# Fitting a nanobody to the helices of Enterocin A Immunity

A lone phenylalanine stands out among the charged and polar side chains on one helical face of Enterocin A Immunity, a protein from Leuconostoc fallax. That face was the site for this nanobody design.

Target sequence: MNKKDTALFSAIDIAYNDPDVKDNADLARILLNSAKALENGVNRQTIKTKLNNAIVGYSLTHNMKLPAAIVKLHQIISPSAEFSRGIPAIGQWLSR

Starting nanobody: QVQLQESGGGLVQAGGSLRLSCAASGHVLNLKAMGWFRQAPGKEREFVGAIDWSDGSTSYADSVKDRFTISRDNAKNTVYLEMNNLKPEDTAVYYCAARLLSGGDMDDPKAIAYWGQGTQVTVSS

The two are predicted to dock like this:
């Protein structure tokens, strides 16, 4: 894996290690699927898009609440490197 | 993609021994751990043991502790399960398992990224 792939893999692993994430079956599966795709050579930008969509989908079905570790991961994978401008720290829908 | 291929299963008398092998192939560079689960007819898949790929430390289910030993050959990307003093209760399909992420409990099947196809072990009384 190149430097950017390794950075994404590490960010996924850090998020997975958070207790609020690893004990959440839906979020843990989302992260595991992204790690598998990256390890299997799927394009990093494709993985970022799929992972972002899965996080957004999770938040829509969970009252827009996200663990802080997932918010941080989303900021790393976002095209603008921002989760949301002007939205409170609680995991609100990214309007951009 | 990672593929796991088990071998070494078969029929053995109680008190006997078997050695299972699991070879990992494909994009194996970032495996965090490899190990074994088993499933007897009508039961849930249960953890047997695992080896951490970074430091070589092992962990085992209480039911097999002191009878089973896990080892590895890093050059072949292969993990082994040495099973000694086998009992009829050890009869199951044994699955090789591999982890990509470092968090969570070693015995959590939901944390397994790759599964093998399984190899049958039958212990006759």
């Amino acid at each position: 894996m190149n430097k950017k792939d390794t950075a994404l893999f590490s960010a996924i692993d850090i998020a997975y290690n958070d207790p609020d994430v690893k004990d959440n079956a839906d979020l843990a599966r989302i992260l595991l699927n992204s790690a598998k795709a990256l390890e299997n050579g799927v394009n990093r930008q494709t993985i970022k898009t799929k992972l972002n969509n899965a996080i957004v989908g999770y938040s829509l079905t969970h009252n827009m609440k996200l663990p802080a570790a997932i918010v941080k991961l989303h900021q790393i994978i976002s095209p603008s490197a921002e989760f949301s401008r002007g939205i409170p720290a609680i995991g609100q829908w990214l309007s951009r | 993609q990672v593929q796991l291929q088990e071998s070494g299963g078969g029929l053995v008398q109680a008190g006997g021994s078997l050695r299972l092998s699991c070879a990992a192939s494909g994009h194996v560079l970032n495996l965090k751990a490899m190990g074994w689960f088993r499933q007897a007819p009508g039961k849930e898949r249960e953890f047997v043991g695992a080896i951490d790929w970074s430091d070589g430390s092992t962990s085992y289910a209480d039911s097999v502790k002191d009878r089973f030993t896990i080892s590895r050959d890093n050059a072949k990307n292969t993990v082994y399960l040495e099973m000694n003093n086998l009992k009829p209760e050890d009869t199951a399909v044994y699955y090789c398992a591999a982890r990509l992420l470092s968090g969570g409990d070693m015995d959590d099947p939901k944390a397994i990224a790759y599964w093998g196809q399984g190899t049958q072990v039958t212990v006759s009384s």

Every structure and binding outcome here was computed, not measured. Residues are numbered sequentially along each chain, without an antibody numbering scheme.

In the starting model, the nanobody's CDR3 loop lay against target Phe9 and its neighbours, while CDR1 reached target Glu39. A script made each substitution in the parent, meaning the best design up to that point.

## 1. Pro109 to Gln

Binder Pro109, in CDR3, had no steady contact with the target. Predicted binding was far weaker with glutamine, and the parent was kept. The variant could not be placed confidently on the target. Proline restricts the backbone, so it may have been holding the loop in shape.

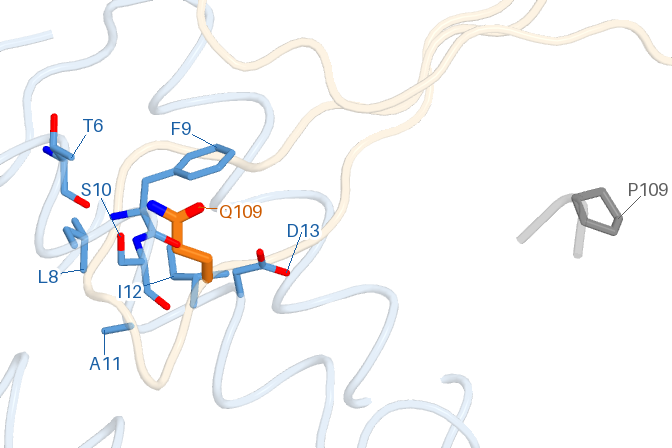
Pro109 (gray) to Gln (orange), laid onto the parent's pose near target Phe9 and Asp13 (blue). Dashes in these pictures mark polar contacts in a single prediction; some don't hold up in repeat predictions, and the text doesn't count them.

## 2. Asp105 to Arg

Binder Asp105 was another CDR3 residue without a lasting target contact. Reversing its charge was predicted to be beneficial, and the variant became the parent. Arginine made no steady contact either, so any reason, perhaps long-range electrostatics, remained a guess.

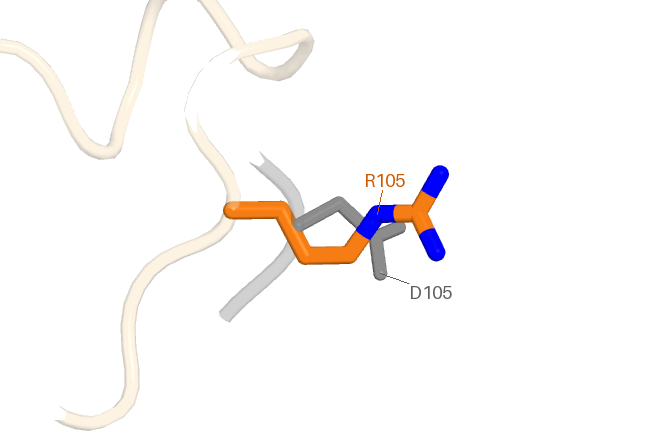
Asp105 to Arg, with no target residue close enough to draw.

## 3. Lys32 to His

In CDR1, binder Lys32 only grazed target Phe9. The histidine variant was predicted to bind worse and was dropped. Even that light touch disappeared, although losing lysine's positive charge may have mattered more.

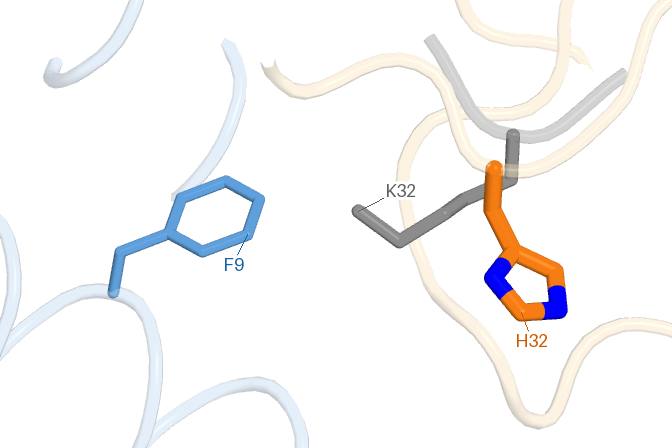
Lys32 to His beside target Phe9.

## 4. Asn30 to Phe

Binder Asn30, also in CDR1, packed against target Glu39 and hydrogen-bonded to it. Predicted affinity decreased with phenylalanine, so asparagine stayed.

The ring rested on target Met1 instead. Binder His27 and the backbone of binder Gln1 picked up hydrogen bonds to Glu39, while binder Tyr114 lost its packing on target Lys36. The new arrangement apparently did not make up for asparagine's fit.

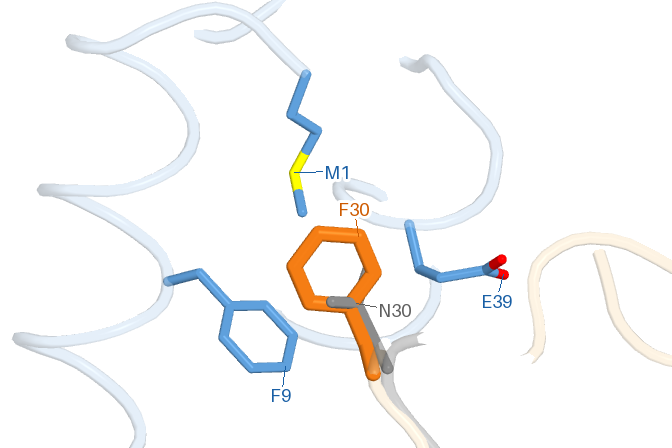
Asn30 to Phe among target Met1, Phe9 and Glu39.

## 5. Pro109 to Met

Binder Pro109, which made no steady target contact, was next replaced with methionine. This was predicted to be strongly deleterious and was discarded. Again no reliable complex emerged. Similar results from polar and hydrophobic replacements suggested that proline's backbone constraint was what counted.

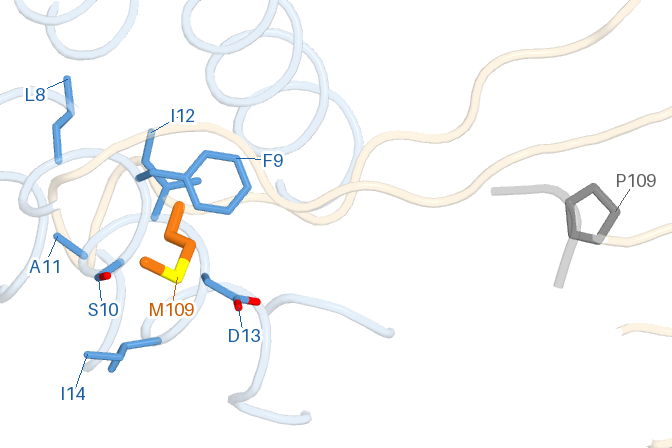
Pro109 to Met, laid onto the parent's pose near target Phe9 and Asp13.

## 6. Lys32 to Tyr

Tyrosine took the place of binder Lys32 and its glancing contact with target Phe9. Predicted binding was weaker, leaving the parent unchanged. The ring merely brushed target Phe9 and Asp13, and binder Tyr114 stopped packing on target Lys36. It seemed to offer little in exchange for the lost charge.

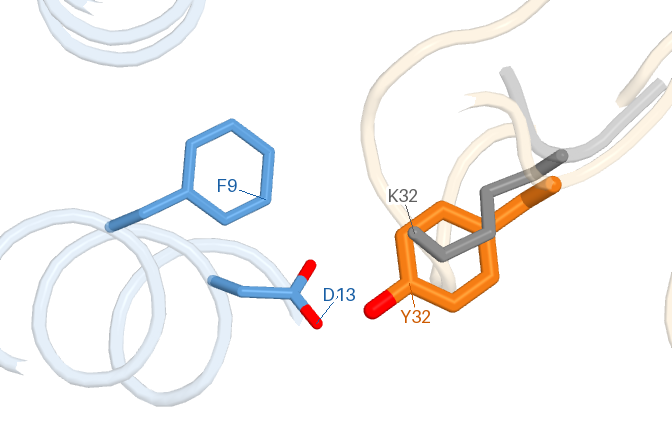
Lys32 to Tyr near target Phe9 and Asp13.

## 7. Leu100 to Ile

Binder Leu100, in CDR3, nestled against target Phe9, Ala35, Lys36 and Glu39. The isoleucine variant was predicted to bind better and was carried forward.

Ile100 kept those partners and also reached target Leu32. Isoleucine is the same size as leucine but branches closer to the backbone, a shape that probably suited this largely nonpolar surface.

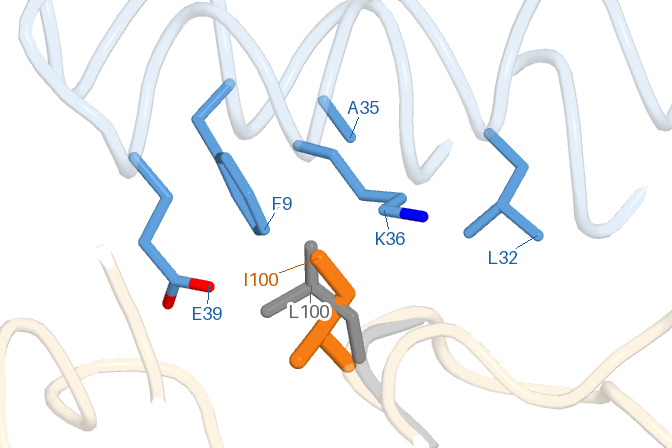
Leu100 to Ile against target Phe9, Leu32, Ala35, Lys36 and Glu39.

## 8. Ala113 to Leu

Binder Ala113, late in CDR3, packed on target Lys36 and made a backbone hydrogen bond with it. Predicted affinity fell sharply with leucine, and alanine was retained. The variant had no dependable binding pose. Such a close backbone approach probably left little room for a larger side chain.

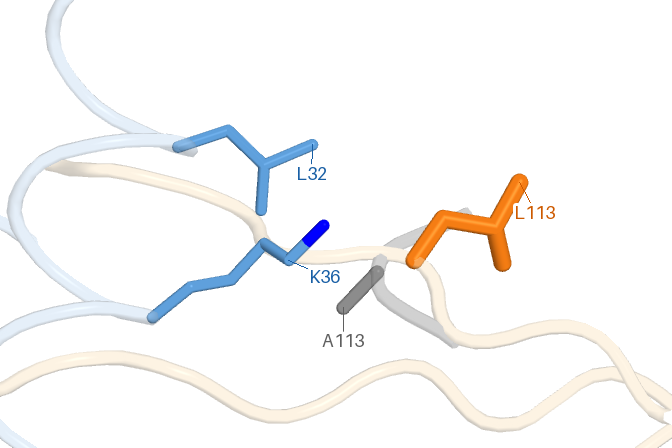
Ala113 to Leu, laid onto the parent's pose beside target Leu32 and Lys36.

## 9. Gly104 to Trp

Binder Gly104, in CDR3, made only faint contact with target Tyr16. Tryptophan was predicted to be neutral, so the parent stood. The ring lay against target Lys22, and binder Ser102 gained a backbone hydrogen bond to target Asn17. The position evidently had room for bulk, but the added contacts brought no clear advantage.

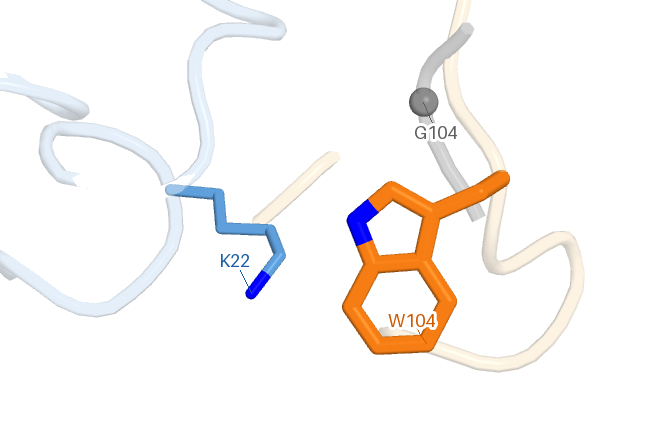
Gly104 to Trp beside target Lys22, with the parent laid onto the new pose.

## 10. Leu101 to Gln

Binder Leu101, in CDR3, sat among target Phe9, Asp13, Tyr16, Leu32 and Ala35. The glutamine variant was predicted to bind much worse and was rejected. Its position on the target became uncertain, plausibly because a polar amide is costly to bury in a mostly hydrophobic pocket.

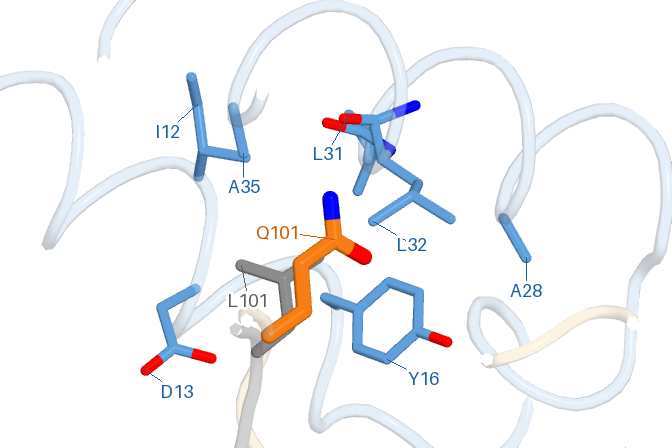
Leu101 to Gln, laid onto the parent's pose among target Asp13, Tyr16, Leu32 and Ala35.

## 11. Lys32 to Gln

In the current parent, binder Lys32 lightly touched target Asp13. Glutamine was predicted to be highly deleterious and was not kept. No convincing pose was found. Removing a positive charge near an aspartate could have contributed, but so faint a contact did not explain the size of the drop.

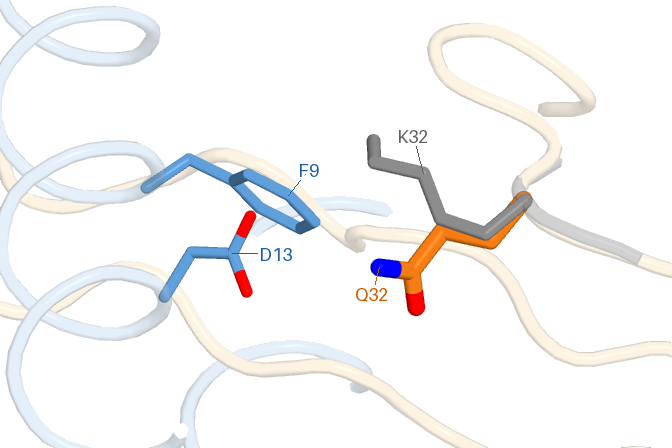
Lys32 to Gln, laid onto the parent's pose near target Phe9 and Asp13.

## 12. Asn30 to Ser

Binder Asn30 now packed on target Phe9 while hydrogen-bonding to target Glu39. With serine, predicted binding weakened, and the parent remained.

Serine kept the hydrogen bond and packed on Glu39, as binder Tyr114 now did too, but it no longer packed on Phe9. Asparagine seemed to have the length and polarity to serve both target residues.

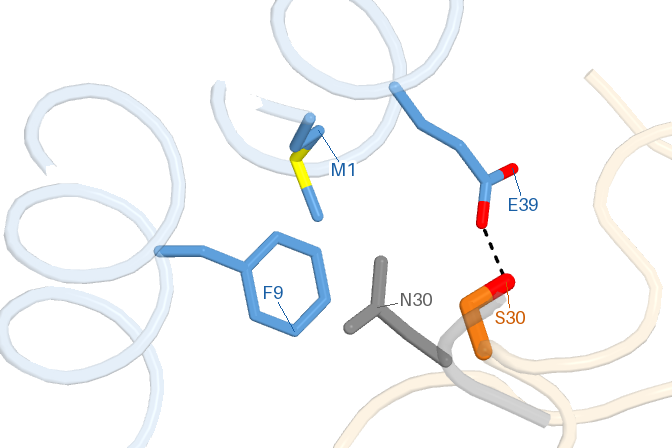
Asn30 to Ser among target Met1, Phe9 and Glu39.

## 13. Ala33 to Ser

Binder Ala33, in CDR1, had no persistent contact with the target. Predicted affinity increased with serine, making this the new parent.

Ser33 also stayed clear of the target, but contacts appeared elsewhere. Binder Leu29 packed on target Met1, and the backbones of binder Leu29 and Val2 hydrogen-bonded to target Glu39 and Asn40, respectively. The hydroxyl may have acted indirectly by adjusting how CDR1 sat.

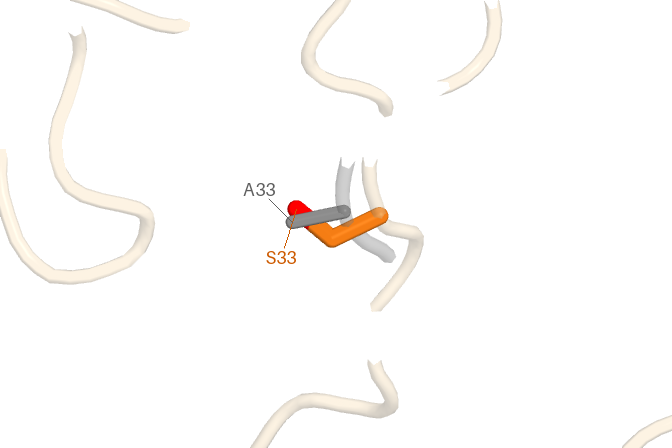
Ala33 to Ser, with no target residue near enough to show.

## 14. Asp107 to Arg

Binder Asp107, in CDR3, did not steadily touch the target. Arginine left predicted binding about the same and was not adopted. It found no partner either. The benefit modelled at binder position 105 thus did not seem to reflect a general preference for positive charge.

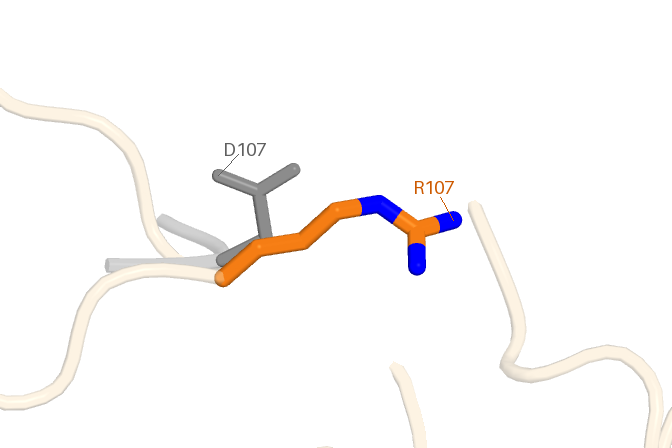
Asp107 to Arg, with no target residue within drawing range.

## 15. Tyr114 to Gln

At the end of CDR3, binder Tyr114 packed on target Lys36 and hydrogen-bonded to target Glu39 and Asn40. Predicted binding was much weaker with glutamine, so tyrosine stayed.

Gln114 held no steady target contact, and the contacts that binder Val2 and Leu29 had gained with Ser33 vanished. Binder His27 and Asn30 packed on Glu39 instead. Tyrosine's ring and hydroxyl probably anchored this whole edge of the interface.

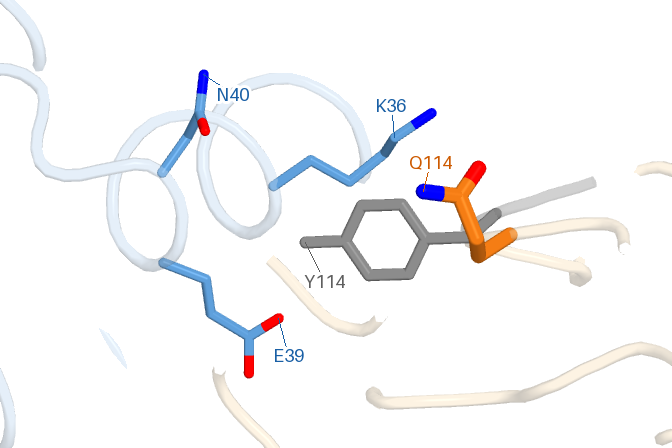
Tyr114 to Gln near target Lys36, Glu39 and Asn40.

## 16. Lys32 to His

Histidine was tried again in a parent where binder Lys32 had no steady target contact. The substitution was predicted to be deleterious and was set aside. Histidine made no lasting contact either. Every replacement here had removed a full positive charge, hinting at an electrostatic role that the contacts could not confirm.

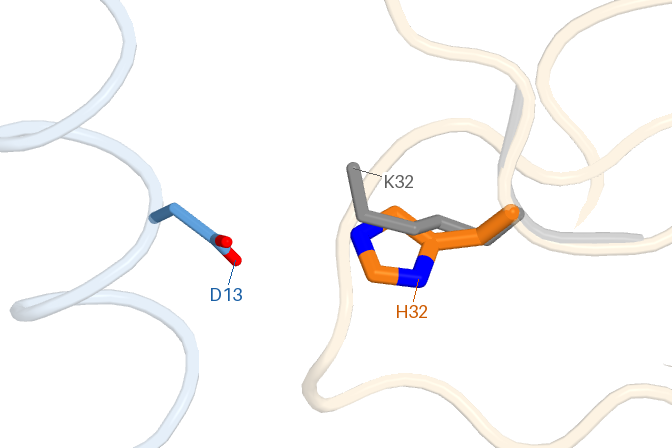
Lys32 to His near target Asp13.

## 17. Leu101 to Tyr

Binder Leu101 still occupied the pocket formed by target Phe9, Asp13, Tyr16, Leu32 and Ala35. With tyrosine, predicted affinity dropped steeply, and leucine was kept. No trustworthy pose emerged. Taken with the glutamine result, this suggested a pocket that favored a compact, nonpolar side chain.

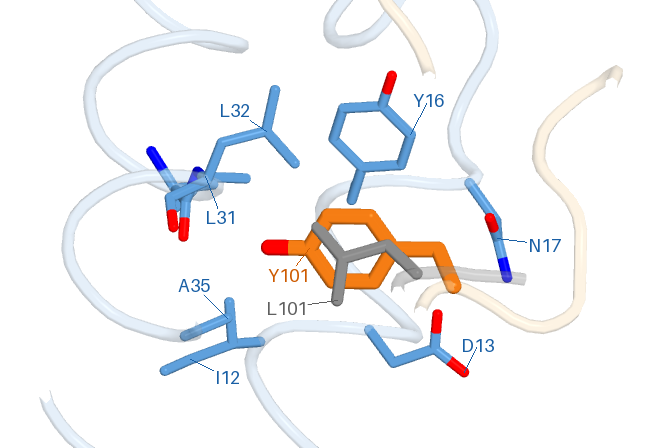
Leu101 to Tyr, laid onto the parent's pose among target Asp13, Tyr16, Leu32 and Ala35.

## 18. Gly103 to Leu

Binder Gly103, in CDR3, made a backbone hydrogen bond to target Lys22. The leucine variant was predicted to bind far worse and was discarded.

Leu103 packed on target Asn17, but the bond to Lys22 was gone, as was binder Ser102's hydrogen bond to Asn17. Glycine's small size and flexibility had probably allowed both to form.

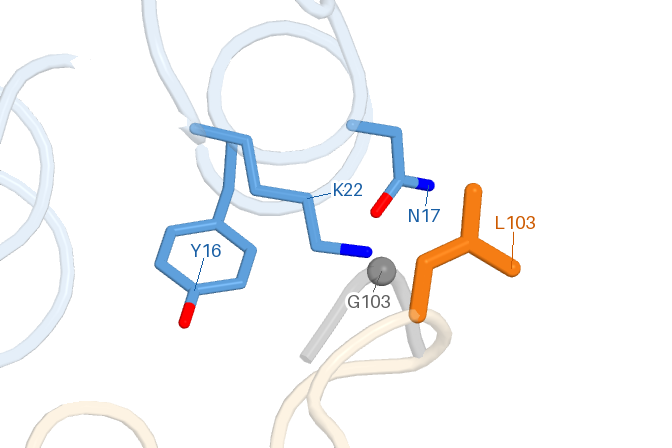
Gly103 to Leu near target Tyr16, Asn17 and Lys22.

## What this target wants from a binder

The best design came from trial 13 and combined Asp105 to Arg, Leu100 to Ile and Ala33 to Ser. It was predicted to bind far better than the starting nanobody, with a confidently modelled interface.

Final nanobody: QVQLQESGGGLVQAGGSLRLSCAASGHVLNLKSMGWFRQAPGKEREFVGAIDWSDGSTSYADSVKDRFTISRDNAKNTVYLEMNNLKPEDTAVYYCAARILSGGRMDDPKAIAYWGQGTQVTVSS

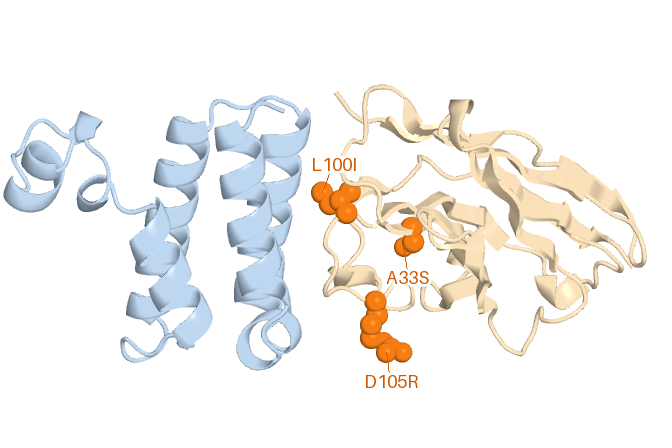
The final complex, with the target pale blue, the binder pale orange and the side chains that differ from the start as orange spheres.

The predictions favored a compact hydrophobic centre, with binder Ile100 against target Phe9, Ala35, Lys36 and Glu39, and binder Leu101 in the pocket by target Tyr16 and Leu32. Around it they favored well-placed hydrogen bonds: binder Ser102 to target Asp13 and Asn17, binder Asn30 to target Glu39, and binder Tyr114 to target Glu39 and Asn40.

Binder Gly103 and Ala113, whose backbones bonded to target Lys22 and Lys36, were best left small. Binder Lys32, Ser33, Arg105 and Pro109 were preferred despite little or no direct contact.

The models argued against a polar or aromatic residue at binder position 101, bulk at 103 or 113, and giving up Asn30, Lys32, Pro109 or Tyr114.